# Substitutions in a minibinder against a Paenibacillus endonuclease domain protein

A phenylalanine stands out at this binding site, an aromatic ring lying between a helix with acidic side chains and a run of glutamates leading into a loop. It belongs to the target, an endonuclease domain-containing protein from Paenibacillus, of which this sequence may be a single domain: MLEAQYDQWLTSQFASSGGERKRRLEEERHAEDIFLKKVWWPAIGHLEHLHAEFEVNDYKDGPRFLDYAYLRKPYKICIEIDGYGPHHRDTDRRQFADNLMRQNHFILDGWTVIRFSYDDVKNKPRQCQQFIQQLFGKLFSLAPETNLTLQQDFSERG

The starting design is a helical minibinder of 85 residues: MLNNLLKALKEKMKSGMSARDAIREVGRLAIKELKSKNKKEQKEFMKRLEKQRKRALKNLSDIRDRGMLIRAYYRAYRKYKELQQ

In silico complex, binder last:
């Protein structure tokens, strides 16, 4: 059950945290918690390898904190939930451009970067789930519960 | 006297506080109570909060409410560990 694993996982995130990461974990994280409930858990079914408020170094500005990092060697997946409300349309053009380049640098540093709008997490959770399942199938090739050949039923028939 | 974090969180939100502010305020109230107690009383207070947290989580399906409760509890727990040193 998500609820029981969530309680244990969140407590462990606090126990292992220090500094700025701890302060960020202590704050309310509504959009991110909804993502776990509506998208991550239905798609993956566990919280193993998932880290909240994961600290990375930005290419020009010092530490940044990812909403989630999924760390399973050799793969590292950055997961961001973007909360655009009516008031966030005021992001200036420079900040927008900097965010694009920042994402390019994460990719250069070996991160698989995936981003979801909070609106999609709320209103189109199945679409978000399916994307994560497709991503995991592609990256890990061995998602045992979703063997593509088995889903087609007739691989032996040709 | 603060004896049920989930009830306190919900009361603060009914009064108009955001979830963020409710977590902070309930955490502050719990810390205030801890600071007014000796070490034995602090242990008893935290045992009571832990019992109430576990009972509440058994019946709590809303992930937001679980996150709020765990965060408010953790703020008190962290201060408690500090005071026991």

All structures and binding outcomes here are computed predictions, with nothing measured at the bench.

The binder faces the target mainly with its fourth helix. Each mutant is made from the best design so far, called the template, and compared with it. Target residues are always labelled as such, and all others are the binder's.

## Phenylalanine in place of Ile23, lysine in place of Ser61

Ile23, in the second helix, rests against target Glu28, while Ser61, in a loop, only grazes target Glu3. For this mutant, we'd expect stronger binding than the starting design's, so it becomes the template.

Phe23 has no lasting contact, and Lys61 stays as peripheral as the serine. Elsewhere, Asp62 gains a salt bridge to target Lys37, and Arg64 trades its bridge to target Glu28 for a hydrogen bond to target His30. The benefit may come from this resettling, but neither substitution can be credited alone.

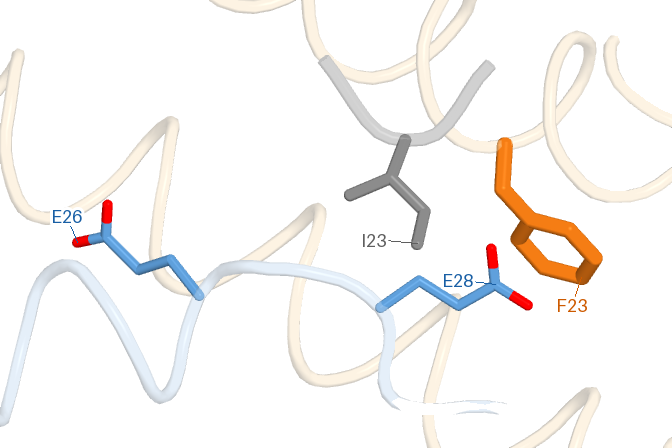
Phenylalanine (orange) in place of Ile23 (gray), with target Glu26 and Glu28 in blue. In every panel, a dashed line is a polar contact in that particular model; some don't hold up in repeat predictions, and the text doesn't count them.

## Leucine in place of Gly67

Gly67, in the fourth helix, just brushes target Tyr6 and Leu10. Once leucine goes in, the predicted interaction is badly undermined.

No reliable bound arrangement emerges. The likely reason is crowding: glycine lets the helix approach closely, and a leucine would hold it away.

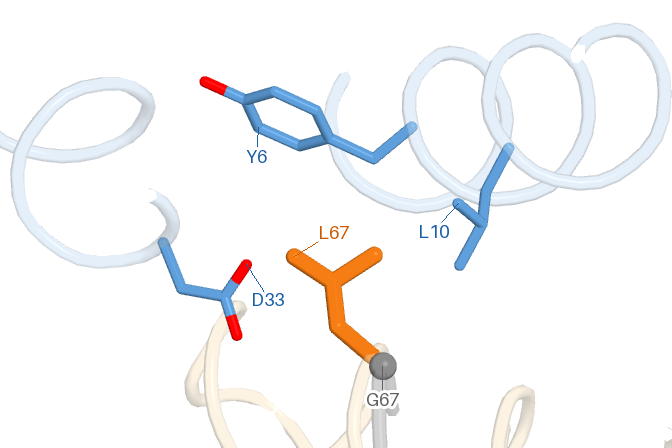
Leucine in place of Gly67, beside target Tyr6, Leu10 and Asp33.

## Glutamate in place of Asp62, lysine in place of Tyr74

Asp62 pairs with target Lys37 from a loop, and Tyr74, in the fourth helix, lies against target Phe14. The combination is worth a look because it is predicted to impair binding severely.

The binder cannot be placed with confidence. The longer acid may fit poorly, or lysine may be unwelcome on an already arginine-rich helix; the effects can't be separated.

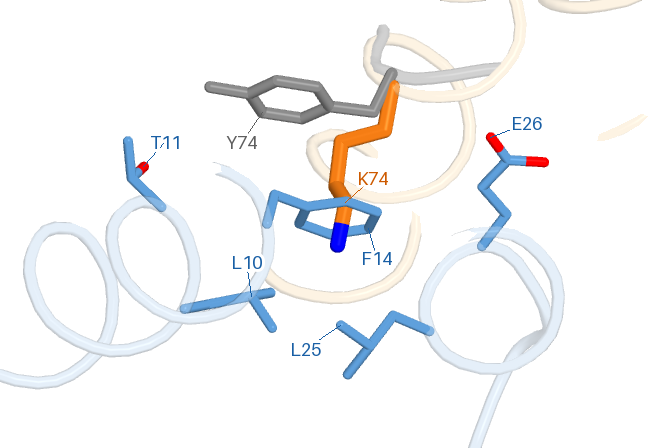
Lysine in place of Tyr74, overlaid on the template's pose near target Phe14 and Glu26.

## Tyrosine in place of Arg71

From the middle of the fourth helix, Arg71 touches target Phe14, Glu26 and Glu28, hydrogen-bonds to the backbone of target Leu25 and Glu27, and forms a salt bridge with target Asp33. Following this substitution, the modelled complex shows greatly impaired binding.

There is no trustworthy pose to inspect. Presumably a phenol ring cannot replace arginine's charge and its fan of hydrogen-bond donors.

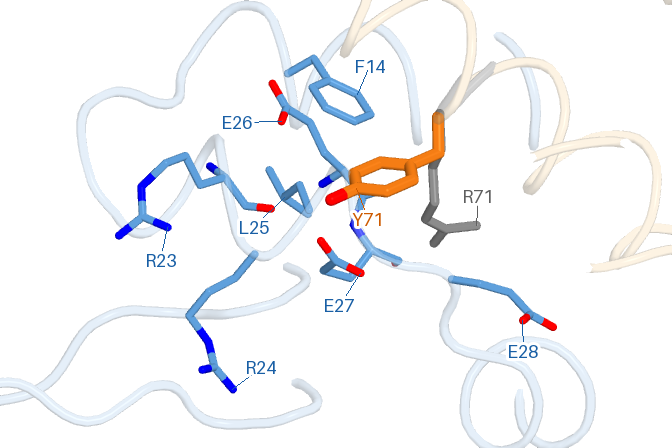
Tyrosine in place of Arg71, overlaid on the template's pose among target Phe14, Leu25, Glu26 and Glu27.

## Tryptophan in place of Asp62, lysine in place of Arg78

Asp62 bridges to target Lys37, while Arg78, late in the fourth helix, leans on target Arg23 and pairs with target Glu26. Set this mutant against the template for predicted binding, and the advantage goes to the template.

Lys78 keeps its salt bridge, but Trp62 finds no steady partner. Arg24 also lets go of target Glu27, and Arg64 of target His30. The lost polar contacts may explain the decline, though either substitution could contribute.

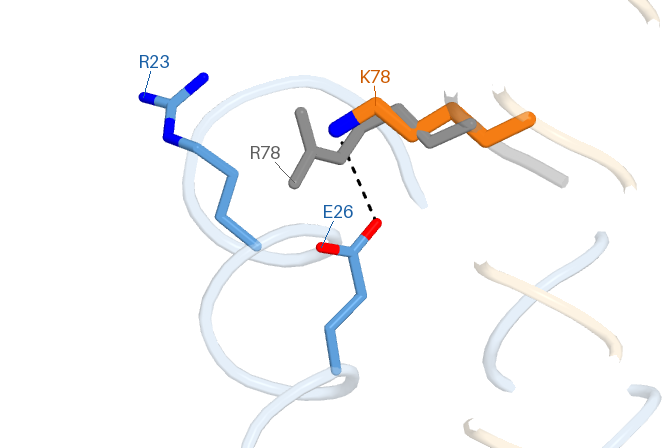
Lysine in place of Arg78, with target Arg23 and Glu26.

## Isoleucine in place of Lys61

Lys61 makes only glancing contact with target Glu3. Isoleucine is modelled here, and it appears to leave binding about the same, so the template keeps its lysine.

Ile61 is equally marginal, and the bridge from Arg24 to target Glu27 drops out at no evident cost. This loop position doesn't seem to need a charge.

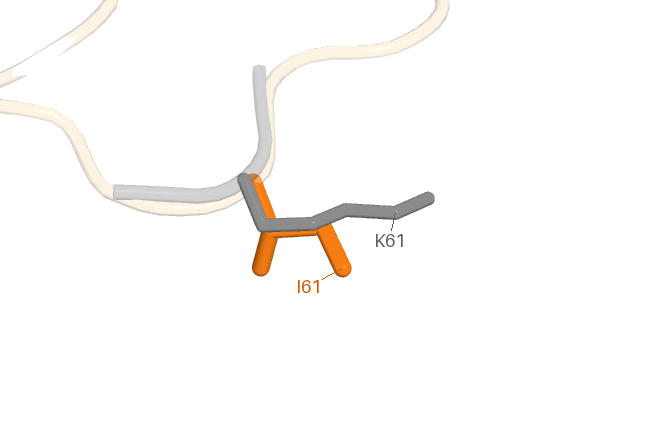
Isoleucine in place of Lys61, with no target residue near enough to draw.

## Tyrosine in place of Arg66, lysine in place of Arg78

Arg66, early in the fourth helix, lies along target Glu3 and pairs with target Asp7; Arg78 contacts target Arg23 and Glu26. We'd expect this mutant to bind far more weakly than the template.

It has no well-defined position on the target. Since the earlier Lys78 mutant still docks, suspicion falls on losing the charge of Arg66, although that change isn't tested alone.

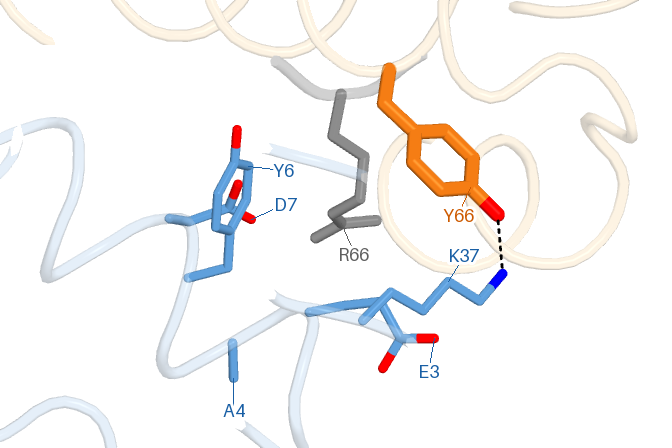
Tyrosine in place of Arg66, near target Glu3, Tyr6 and Asp7.

## Glutamine in place of Arg71

Arg71 links target Asp33 to the backbone of target Leu25 and Glu27. Once glutamine replaces it, the computed interaction is sharply weakened.

The placement becomes uncertain. Glutamine can donate hydrogen bonds but is shorter and neutral, so, together with the tyrosine result, this suggests a need for both reach and positive charge.

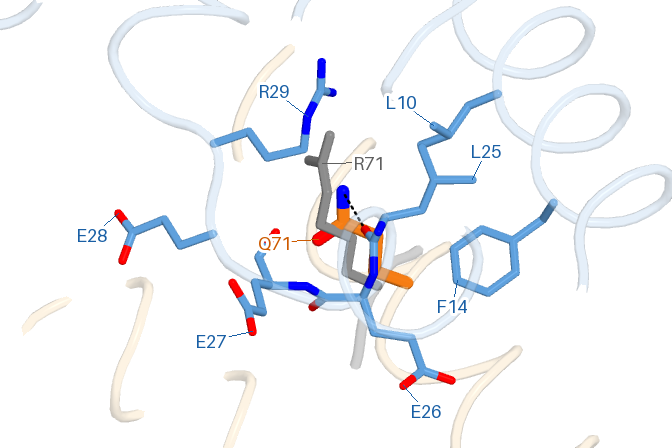
Glutamine in place of Arg71, with target Phe14, Leu25, Glu27 and Arg29.

## Isoleucine in place of Leu57, tyrosine in place of Arg66, glutamate in place of Ile70

Leu57, from the third helix, joins Arg66 and Ile70 around target Asp7, and Ile70 also touches target Leu10. This set deserves attention because predicted binding falls steeply.

No convincing complex forms. Removing a positive partner of target Asp7 while adding an acid nearby plausibly causes repulsion, but the blame cannot be divided.

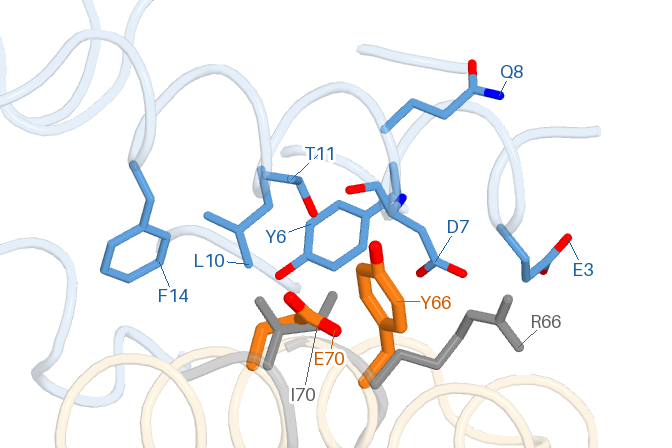
Tyrosine in place of Arg66 and glutamate in place of Ile70, overlaid on the template's pose near target Asp7 and Leu10.

## Isoleucine in place of Gly67

Gly67 sits in faint contact with target Tyr6 and Leu10. Following the change to isoleucine, the complex shows much poorer predicted binding.

As with leucine, the binder finds no clear seat. Both side chains should suit these hydrophobic neighbours chemically, which points to a lack of room.

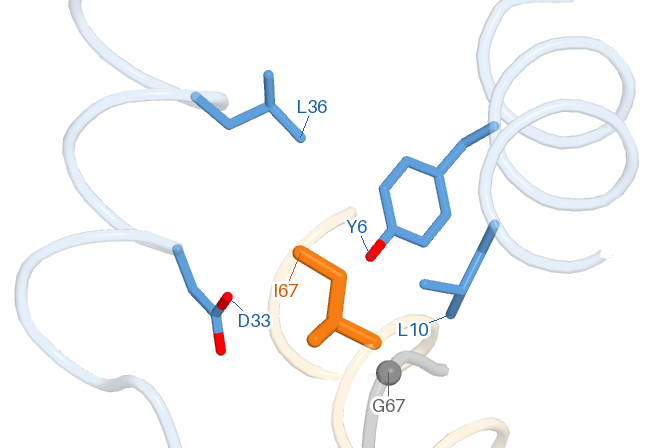
Isoleucine in place of Gly67, among target Tyr6, Leu10, Asp33 and Leu36.

## Glutamine in place of Arg75

Arg75, in the fourth helix, lies against target Glu26 and hydrogen-bonds to its backbone. Between glutamine and the template, predicted binding favors the template by a wide margin.

The mutant's contacts can't be read reliably. A long cation probably suits this run of target glutamates better than a shorter, neutral amide.

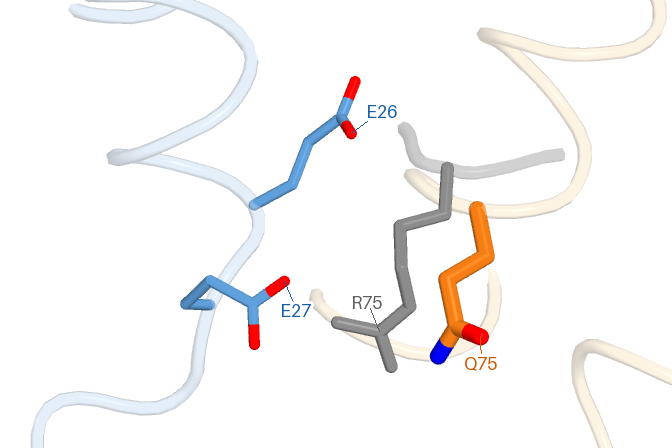
Glutamine in place of Arg75, overlaid on the template's pose beside target Glu26 and Glu27.

## Glutamate in place of Tyr74

Tyr74 rests on target Phe14. What is modelled here is glutamate, and it appears to enhance binding greatly. This mutant becomes the template.

Glu74 still touches the target's ring, and Ile63 picks up a contact with target Asp33, which hardly explains so large a gain. Perhaps glutamate's methylenes supply the packing while its charge steadies the neighbouring binder arginines.

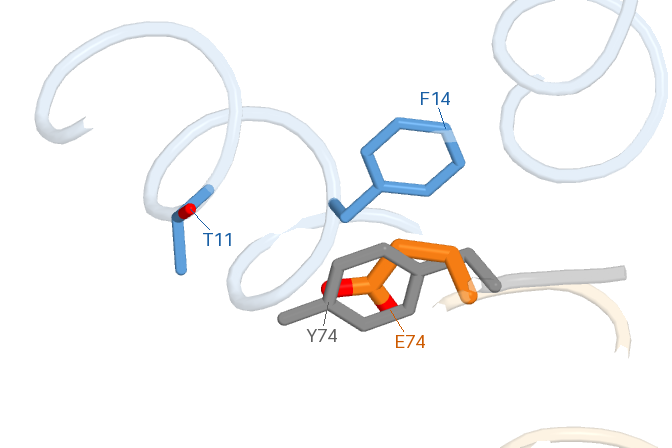
Glutamate in place of Tyr74, with target Thr11 and Phe14.

## Methionine in place of Arg64

Near the start of the fourth helix, Arg64 now lies against target His30 and Ile34. For the methionine mutant, we'd expect binding on par with the template's, and it is not carried forward.

Met64 keeps those contacts and reaches target Asp33, which Ile63 releases. A long, flexible side chain seems sufficient here, charged or not.

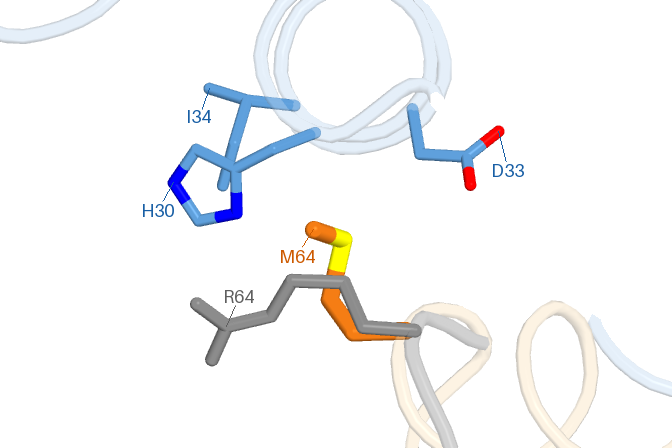
Methionine in place of Arg64, beside target His30, Asp33 and Ile34.

## Tyrosine in place of Arg78

Arg78 holds target Glu26 through packing and a salt bridge. Once tyrosine is substituted, the predicted interaction is heavily undermined.

Tyr78 lies against target Lys22 instead, and Arg71 adds a contact with target Glu28. The new packing apparently cannot make up for the missing charge pair.

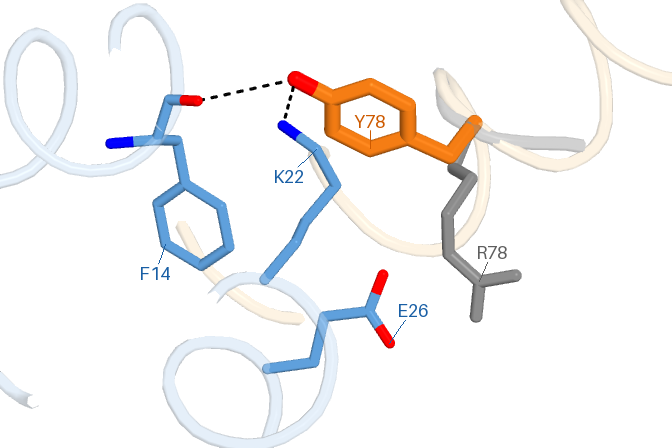
Tyrosine in place of Arg78, with target Phe14, Lys22 and Glu26.

## Alanine in place of Glu74

Glu74 sits against target Phe14. Trimming it to alanine is instructive, because it is predicted to weaken binding a great deal.

Ala74 still touches that ring, so the contacts don't account for the drop. With tyrosine also much poorer, glutamate's charge may matter more than simply reaching the ring.

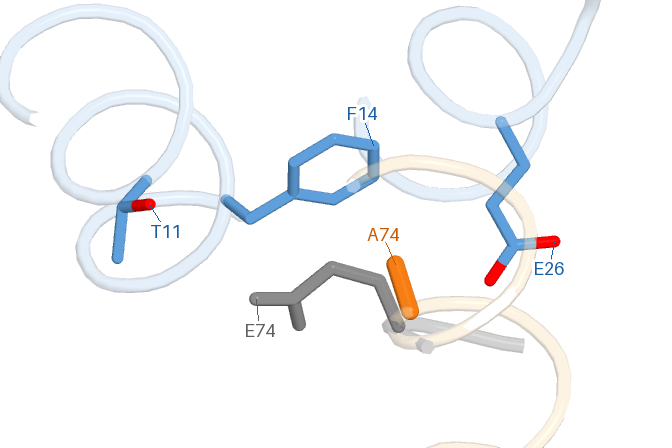
Alanine in place of Glu74, near target Thr11, Phe14 and Glu26.

## Valine in place of Leu6, isoleucine in place of Phe23, glutamate in place of Leu29

Leu6, in the first helix, and Phe23 and Leu29, in the second, have no persistent target contact. Following these substitutions, the modelled complex shows improved binding, and all three enter the template.

The restored Ile23 meets target Glu28 again, Ile70 reaches target Phe14, and Arg75 gains a salt bridge to target Glu27. Against that, Arg20 loses a bridge to target Glu28, and Arg71 comes near the like charge of target Arg29. The helices may be seated better overall, but no single substitution can claim the gain.

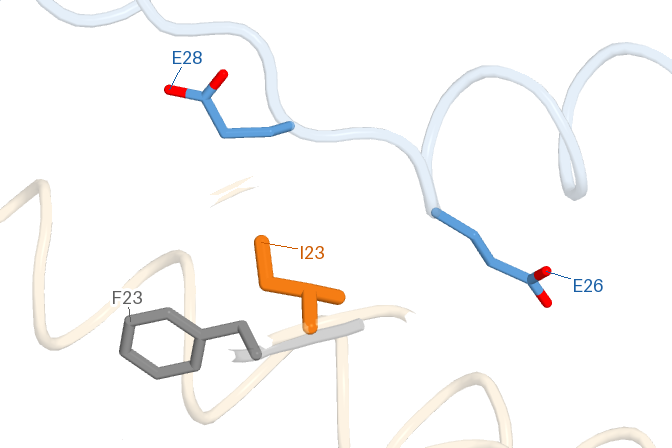
Isoleucine in place of Phe23, with the old binder overlaid on the new pose near target Glu26 and Glu28.

## Alanine in place of Ile23, glutamine in place of Arg53, threonine in place of Arg75

Ile23 touches target Glu28, Arg53 in the third helix skims target Thr11, and Arg75 engages target Glu26 and Glu27. In predicted binding, the template has a large advantage over this mutant.

No dependable pose results. Losing Arg75 is a plausible cause, given the earlier glutamine result, though the other substitutions may add to it.

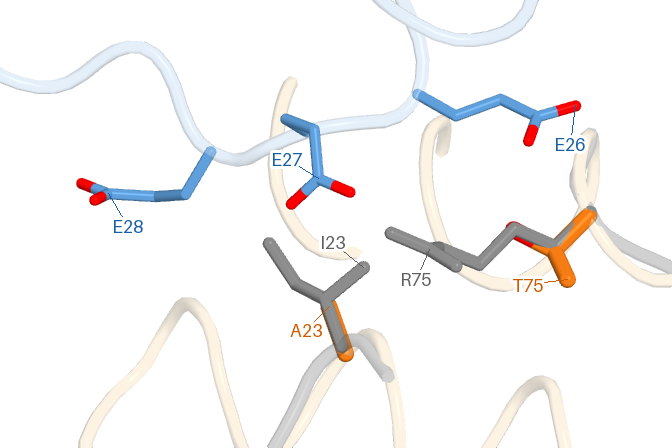
Threonine in place of Arg75 and alanine in place of Ile23, overlaid on the template's pose beside target Glu26, Glu27 and Glu28.

## Lysine in place of both Ile70 and Arg75

Ile70 nestles against target Asp7, Leu10 and Phe14, while Arg75 bonds to target Glu26 and Glu27. The double lysine mutant, as modelled, appears to impair binding severely.

Its position on the target is unresolved. Lys70 would bring charge into a largely hydrophobic contact, and Lys75 lacks arginine's hydrogen-bonding geometry; either could be responsible.

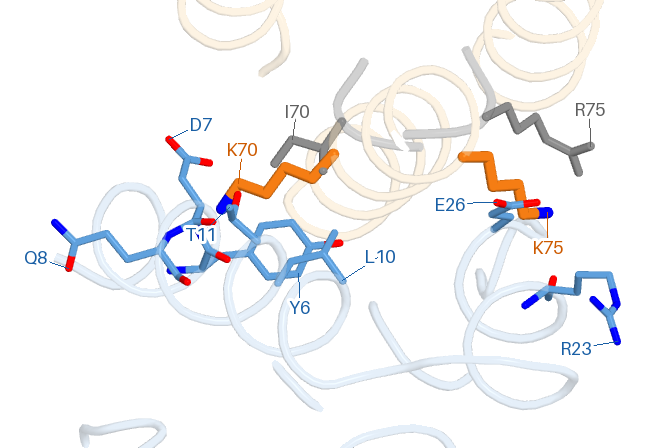
Lysine in place of Ile70 and Arg75, overlaid on the template's pose near target Asp7, Leu10 and Glu26.

## The resulting design and what the target wants

The best design has valine in place of Leu6, glutamate in place of Leu29, lysine in place of Ser61 and glutamate in place of Tyr74. It has a confidently modelled interface and is predicted to bind far better than the start: MLNNLVKALKEKMKSGMSARDAIREVGREAIKELKSKNKKEQKEFMKRLEKQRKRALKNLKDIRDRGMLIRAYERAYRKYKELQQ

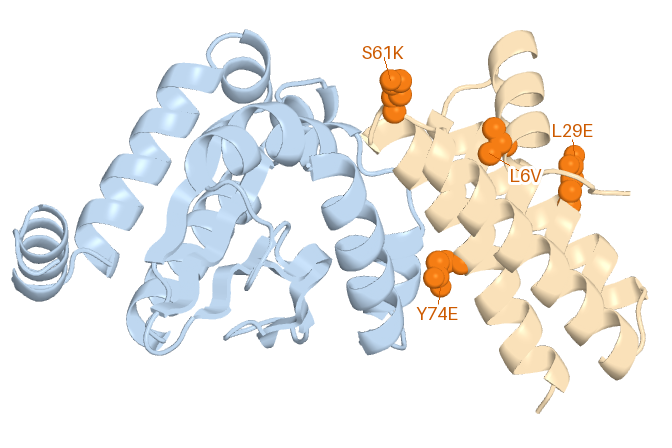
The final complex, with the target pale blue, the binder pale orange and side chains that differ from the start as orange spheres.

The predictions favor a fourth helix that presents arginines to the target's acids: Arg66 to target Asp7, Arg71 to target Asp33 and the nearby backbone, Arg75 to target Glu27, and Arg78 to target Glu26. Single substitutions support the last three, while the case for Arg66 rests on combined ones.

Between these charges, they favor a tiny Gly67, probably a hydrophobic Ile70, and glutamate at position 74 beside target Phe14, where tyrosine and alanine do much worse. Binder positions 61 and 64 tolerate the hydrophobic replacements tried. The changes to avoid, on these predictions, are bulk at position 67, neutral replacements for the four arginines and, less certainly, a charge at position 70.